The binder covers a mostly helical surface of shikimate kinase from Selenomonadaceae, where hydrophobic patches lie among charged side chains and a few loops. It is an 80-residue minibinder with three helices.

Target sequence: MKNVVLIGFMGTGKTSTGRALAQRLGRAFVDLDRMIEEEAGRSIPEIFASEGEAAFRALEREAVRRTAKRRALVISTGGGTVKDAANVALLKENGAIICLTASVDVVLARTAHVGDRPVLDAKDAGDRRQAVADLMAERRELYDVADYSVDTSDLSPLQVVDDIAGYLKREGVFRA

Starting binder: MLTRREYEAFKKLLEYIKDPGISLEEKLADAYMILVLAFSDYLMWKKHYPDEQPELAEEIKELIEEVKPIAEELIKELRQ

Predicted structure:
Amino acid sequence: MKNVVLIGFMGTGKTSTGRALAQRLGRAFVDLDRMIEEEAGRSIPEIFASEGEAAFRALEREAVRRTAKRRALVISTGGGTVKDAANVALLKENGAIICLTASVDVVLARTAHVGDRPVLDAKDAGDRRQAVADLMAERRELYDVADYSVDTSDLSPLQVVDDIAGYLKREGVFRA
Amino acid sequence: MLTRREYEAFKKLLEYIKDPGISLEEKLADAYMILVLAFSDYLMWKKHYPDEQPELAEEIKELIEEVKPIAEELIKELRQ
Repeated sequence: MKNVVLIGFMGTGKTSTGRALAQRLGRAFVDLDRMIEEEAGRSIPEIFASEGEAAFRALEREAVRRTAKRRALVISTGGGTVKDAANVALLKENGAIICLTASVDVVLARTAHVGDRPVLDAKDAGDRRQAVADLMAERRELYDVADYSVDTSDLSPLQVVDDIAGYLKREGVFRA
Repeated sequence: MLTRREYEAFKKLLEYIKDPGISLEEKLADAYMILVLAFSDYLMWKKHYPDEQPELAEEIKELIEEVKPIAEELIKELRQ
């Protein structure tokens, strides 16, 4: 029984969708970013700021190695996890790769905890939106490794789960 | 591969998080985005393309080093 691996830019709902999907499928849910934080005893921003490049990279590789060897997981990846081809190879070996996409406005709302709406009162808010759009555009090709993609912009987490479950059933991954 | 467009996007986000009118949570989210993405880009460059665009790679490394202490300070402020 293959893993289901969620990839995509940060803020596309990988964790919330992954948790709901795992519950729907009766599978364990693994969030690679949470695994890294638990193992390090620090948040990911803290790891980058204090322990540096090599520490984060080692933790990420180890988290991928441990989860990719398991079966029947729903795995949420970090936005940059698939940039390393070794990680992709491990995850594909026993997993179906699903990309979640979202509009720039949805990503902005989900990556900033500012009520129900994007913050538009700050100076240069339009420049921020364009910068995030540019970063998303630069990374579009990374997610081409996916077997299937779901645009989550106008869908609830449950609707996204229904879409993914339908795909898995059609491809025979759901019960394999 | 590093790109000038990506570097300029990171620079714009860095300028955004320096604005005192931005909430601490939003600043940390954007700082986190810069760190995660720029580190990933720098690591890929160092591993696979170290002879290409060395000036841009140095600029990205400098940007990462600028954001690190900002993120650390933001985490401390949010924990208060």

All structures here are models, and every effect on binding is computed rather than measured. Each round is compared with the reference, the best design up to that point.

Round 1 makes the replacement E6K in helix 1, and it scores below the starting design. The glutamate forms a salt bridge with target R139, whereas the lysine variant cannot be placed reliably on the target. Repulsion between lysine and arginine is a plausible cause.

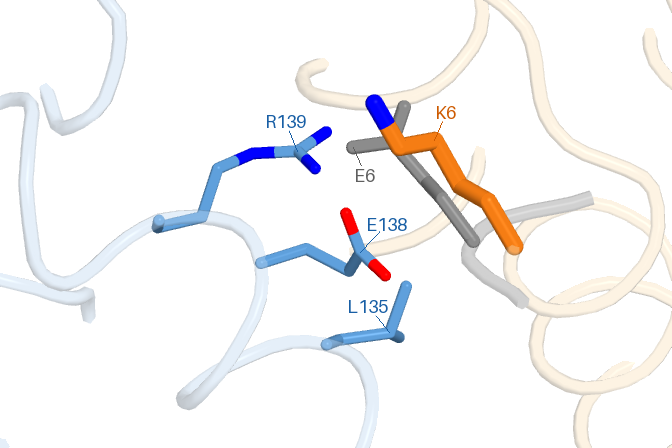
E6K beside target L135, E138 and R139, with the old side chain gray, the new one orange and target residues blue. Each close-up shows one of several predicted models, with close polar atoms joined by dashes; the text follows the consensus of the predictions, so the two can differ.

Round 2 tries E26N in helix 2, and predicted affinity is about unchanged, so the reference stays. The salt bridge to target R128 gives way to contact with target A112 and a hydrogen bond to the H113 backbone. These may offset the lost bridge and some lost helix 1 packing.

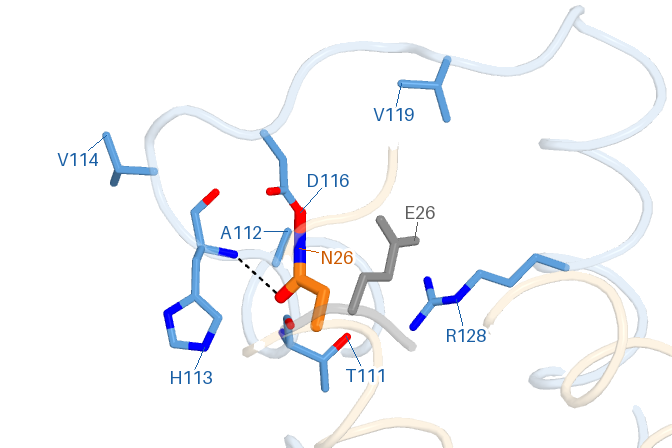
E26N among target residues including A112, H113 and R128.

In round 3, E72L in helix 3 comes out ahead in the prediction and is kept. The glutamate only grazes target A49, while leucine rests against both A49 and S50. A nonpolar side chain probably covers this small patch more easily than a carboxylate, which prefers to stay hydrated.

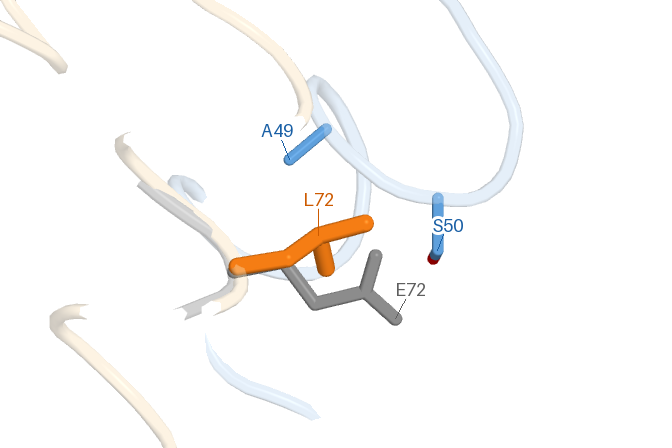
E72L next to target A49 and S50.

Round 4 introduces E15K in helix 1, which scores above the reference and is carried forward. The glutamate has no lasting partner, while lysine just reaches target D124. Binder E25 also picks up target H113. With so little direct contact, the gain may come from having a positive charge near the aspartate.

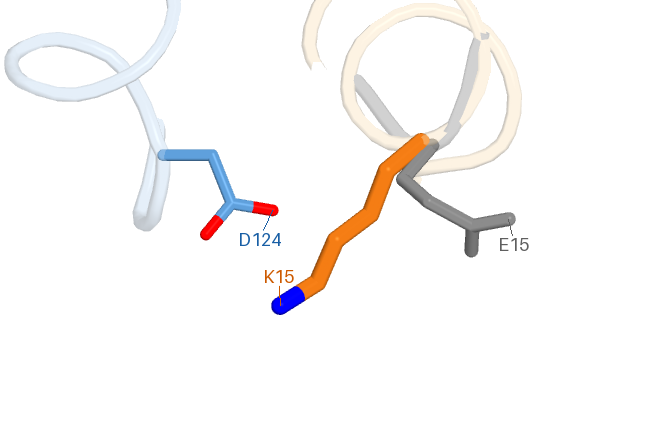
E15K and target D124.

Round 5 pairs L43F in helix 2 with L72F in helix 3. It scores level with the reference, and neither is kept. Each ring meets the same target residues as the leucine before it, E53 and R57 from position 43 and A49 from position 72, so the added bulk finds no new partner.

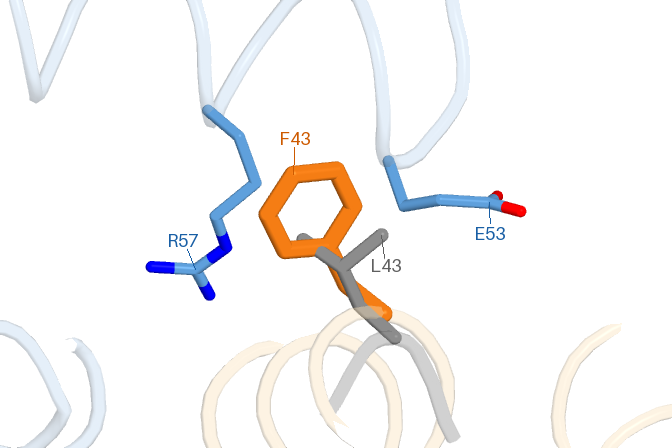
L43F beside target E53 and R57.

Round 6 combines F39M and L43Y in helix 2, and predicted affinity is much higher, making this the new reference. Methionine keeps the contacts with target F48 and E53 and adds G52, while tyrosine stays on target E53 but leaves R57. Binder S40 gains a hydrogen bond to target K83 as binder M44 loses touch with that lysine. Flexible methionine may follow the surface better than a rigid ring, but neither replacement is tested alone.

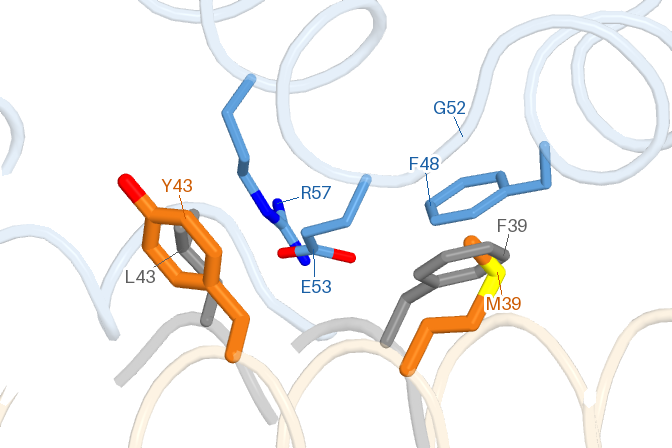
F39M and L43Y with target F48, G52, E53 and R57.

With K15Y in round 7, the design falls far behind in the prediction, and lysine stays. Both side chains only brush target D124. Nearby packing shifts, with binder Y16 moving from target A122 to L120 and binder L13 losing target R128. Removing the positive charge probably hurts, though the contacts do not explain so large a drop.

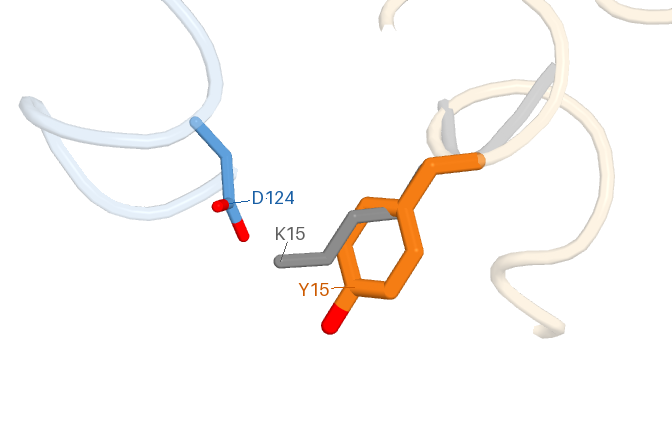
K15Y near target D124.

Round 8 tests E26D and L35A in helix 2, a pair that scores far below the reference and is dropped. The shorter aspartate gives up target A112 and the R128 salt bridge, and hydrogen-bonds to the H113 backbone. Alanine touches target F48 where leucine touched A49, and binder S40 loses its hydrogen bond to target K83. E26N lost the same bridge harmlessly, which casts suspicion on L35A without isolating it.

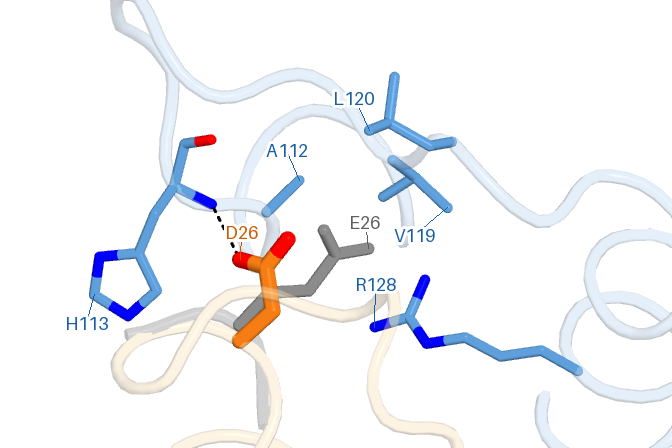
E26D among target residues including A112, H113 and R128.

Round 9 puts I75R into helix 3, and predicted affinity is much lower, so isoleucine remains. It lies across target P45 and E46, whereas arginine keeps only E46. Binder Y32 and L35 also lose target F48 and A49, respectively. A nonpolar fit against the proline seems to matter more here than a charge opposite to the glutamate's.

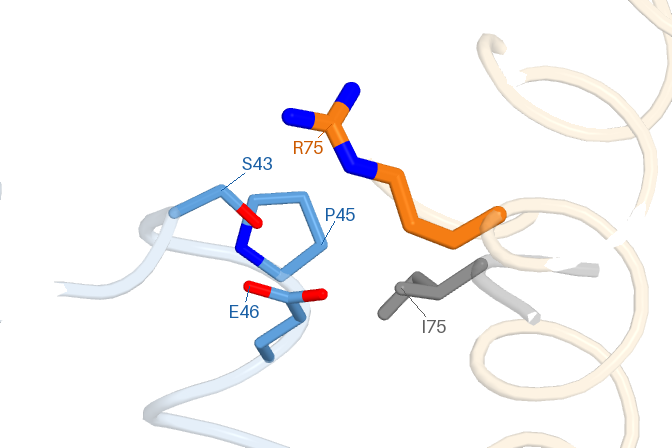
I75R with target S43, P45 and E46.

In round 10, E26W scores below the reference and is set aside. Tryptophan lies against target R117, P118 and R128, without the glutamate's salt bridge or A112 contact. Binder L13 and Y16 lose some packing too. Since asparagine was tolerated, the ring's bulk is a likelier problem than the missing charge alone.

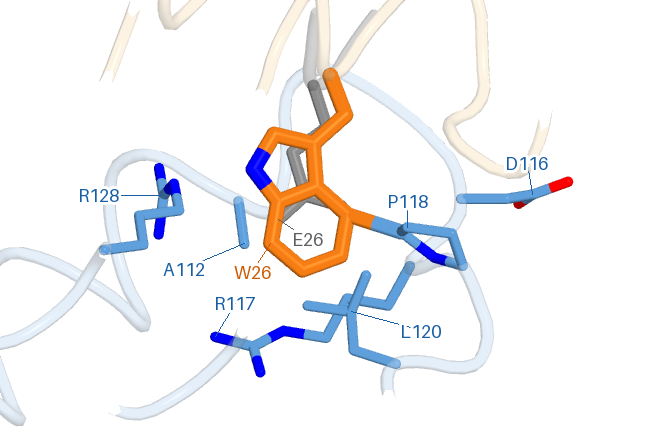
E26W among target residues including R117, P118 and R128.

Round 11 brings E6D in helix 1 together with D19N in the following loop. The pair comes out ahead in the prediction and joins the reference. Aspartate preserves the salt bridge to target R139 and the L135 contact, and no longer presses on the like-charged E138, though it stays close. Position 19 goes from skimming target K123 to hydrogen-bonding with its backbone, and binder Y16 gains target A125. Either replacement could be responsible, and the gain comes despite losses such as the salt bridge from binder D41 to target K83.

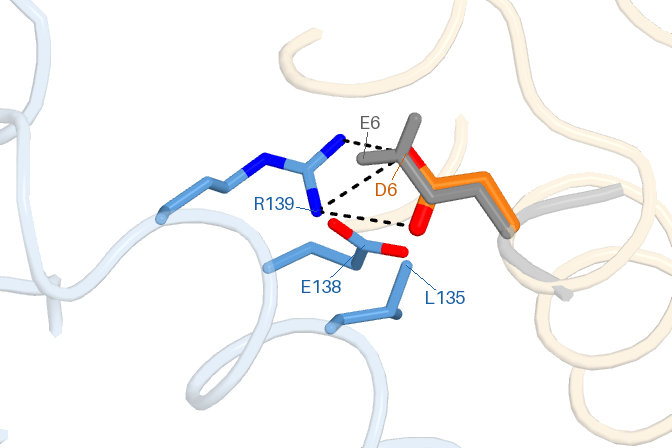
E6D beside target L135, E138 and R139.

Round 12 tries R79H in helix 3, which leaves predicted affinity essentially where it was and is not adopted. Arginine forms a salt bridge with target E46, while histidine makes no persistent contact. That bridge, near the binder's end, apparently contributes little.

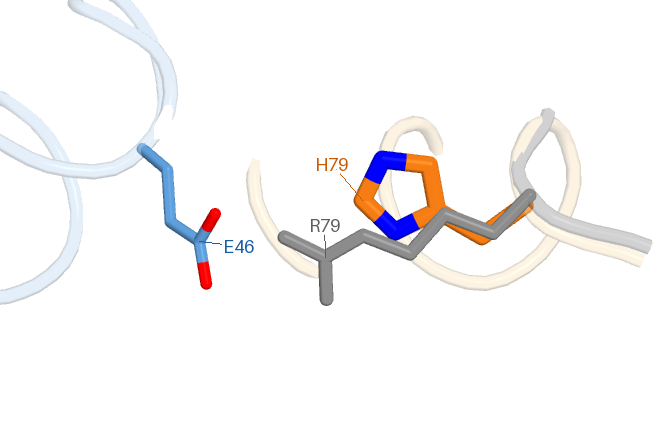
R79H and target E46.

Round 13 combines L13P in helix 1 with L28M in helix 2, and scores far below the reference, which stands. Binder L13 sits against target R128 and A131, while binder L28 hardly reaches target P45. The variant has no dependable modelled placement. Proline is the natural suspect because it breaks helical hydrogen bonding, but the two effects are not separated.

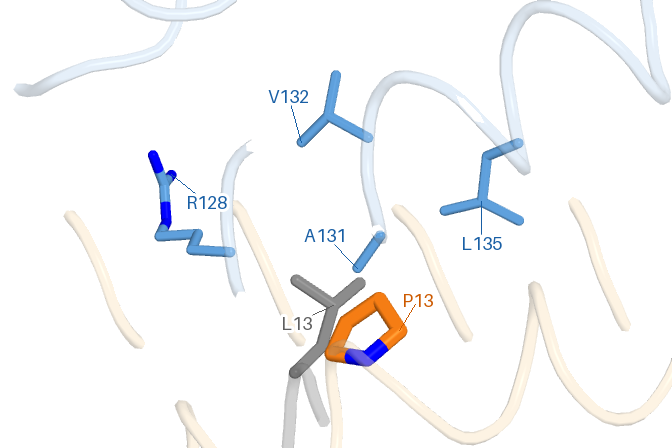
L13P with target R128, A131, V132 and L135.

In round 14, R5E in helix 1 and L37S in helix 2 give much lower predicted affinity and are discarded. Position 5 trades a salt bridge with target D134 for a like charge near target E138. Leucine nestles against target F9, L135 and R139, whereas serine makes only marginal contact with R139. Both repulsion and lost hydrophobic packing could contribute.

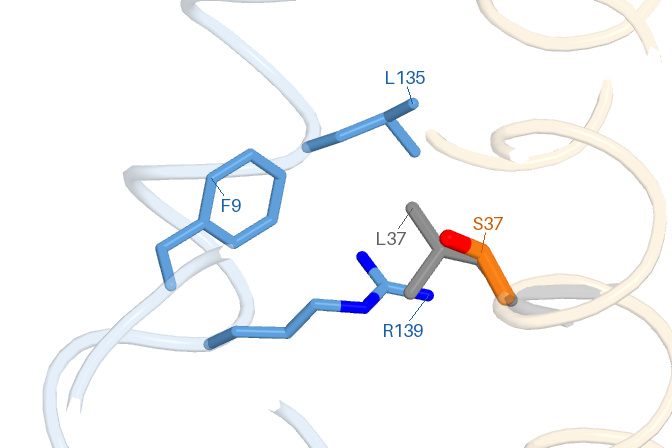
L37S beside target F9, L135 and R139.

Round 15 makes K15W in helix 1 and K68N in helix 3, and the pair lands far behind in the prediction, so both lysines stay. In this reference, binder K15 forms a salt bridge with target D124, while tryptophan finds no stable partner. Binder N19 also loses its hydrogen bond to target K123. Position 68 touches target A49 either way, so the contacts point toward position 15, in line with round 7, without proving it.

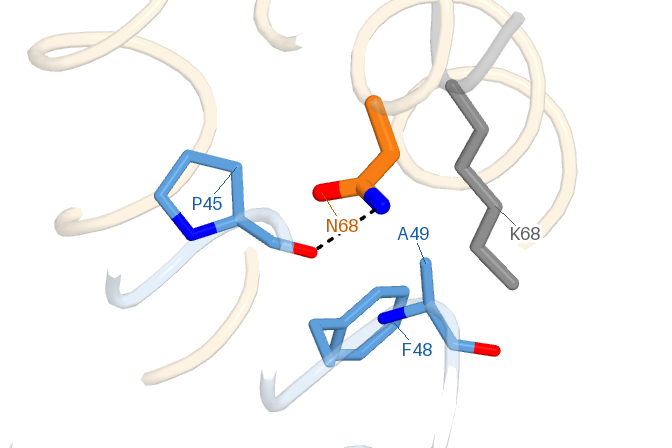
K68N with target P45, F48 and A49.

Round 16 tests L13F in helix 1 with A71L in helix 3, and it scores far below the reference and is rejected. Binder L13 normally meets target R128 and A131, and binder A71 lies at the fringe of target A49. Either larger side chain might crowd the interface, but the variant's position is too uncertain to read contacts from.

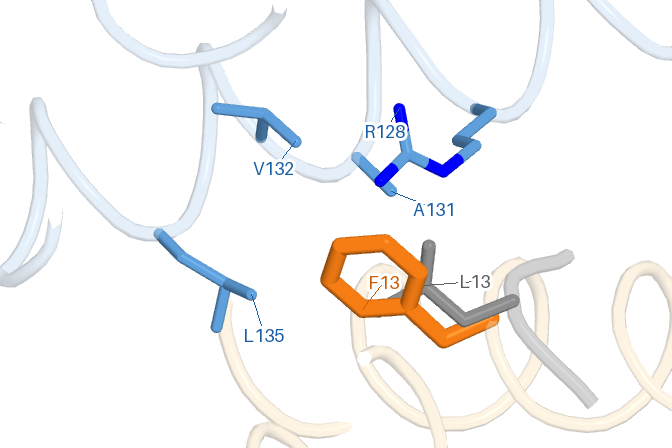
L13F with target R128, A131, V132 and L135.

The best design overall is the reference from round 11. It carries E6D, E15K, D19N, F39M, L43Y and E72L, scores far above the start, and has a confidently predicted interface.

Final binder: MLTRRDYEAFKKLLKYIKNPGISLEEKLADAYMILVLAMSDYYMWKKHYPDEQPELAEEIKELIEEVKPIALELIKELRQ

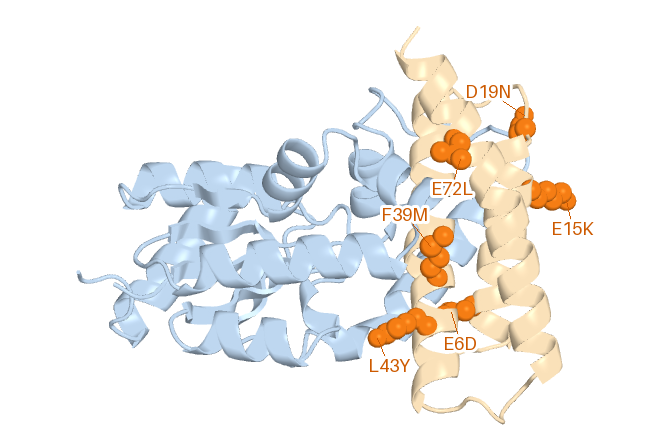
The whole final complex, with the target pale blue, the binder pale orange and side chains that differ from the start as orange spheres.

For this target, the predictions favor a closely fitted hydrophobic center. Binder A9, F10, L13, M33 and L37 cover the patch around target F9, M10, A131, V132 and L135. Binder Y32, L35, V36, M39, L72 and I75 cover the region around target P45, F48 and A49. Leucine or phenylalanine suits position 72, isoleucine suits 75, and M39 with Y43 is favored as a pair.

Around that center, they favor matched polar groups: an acid at binder position 6 for target R139, lysine at 15 for target D124, and, on less direct evidence, arginine at 5 for target D134 and asparagine at 19 for the target K123 backbone. The salt bridges from binder positions 26 and 79 appear dispensable.

The predictions argue against a positive charge at binder positions 6 or 75, an aromatic ring at 15 and tryptophan at 26. Proline or phenylalanine at 13 and small side chains at 35 or 37 also look risky, although each was seen only alongside another replacement.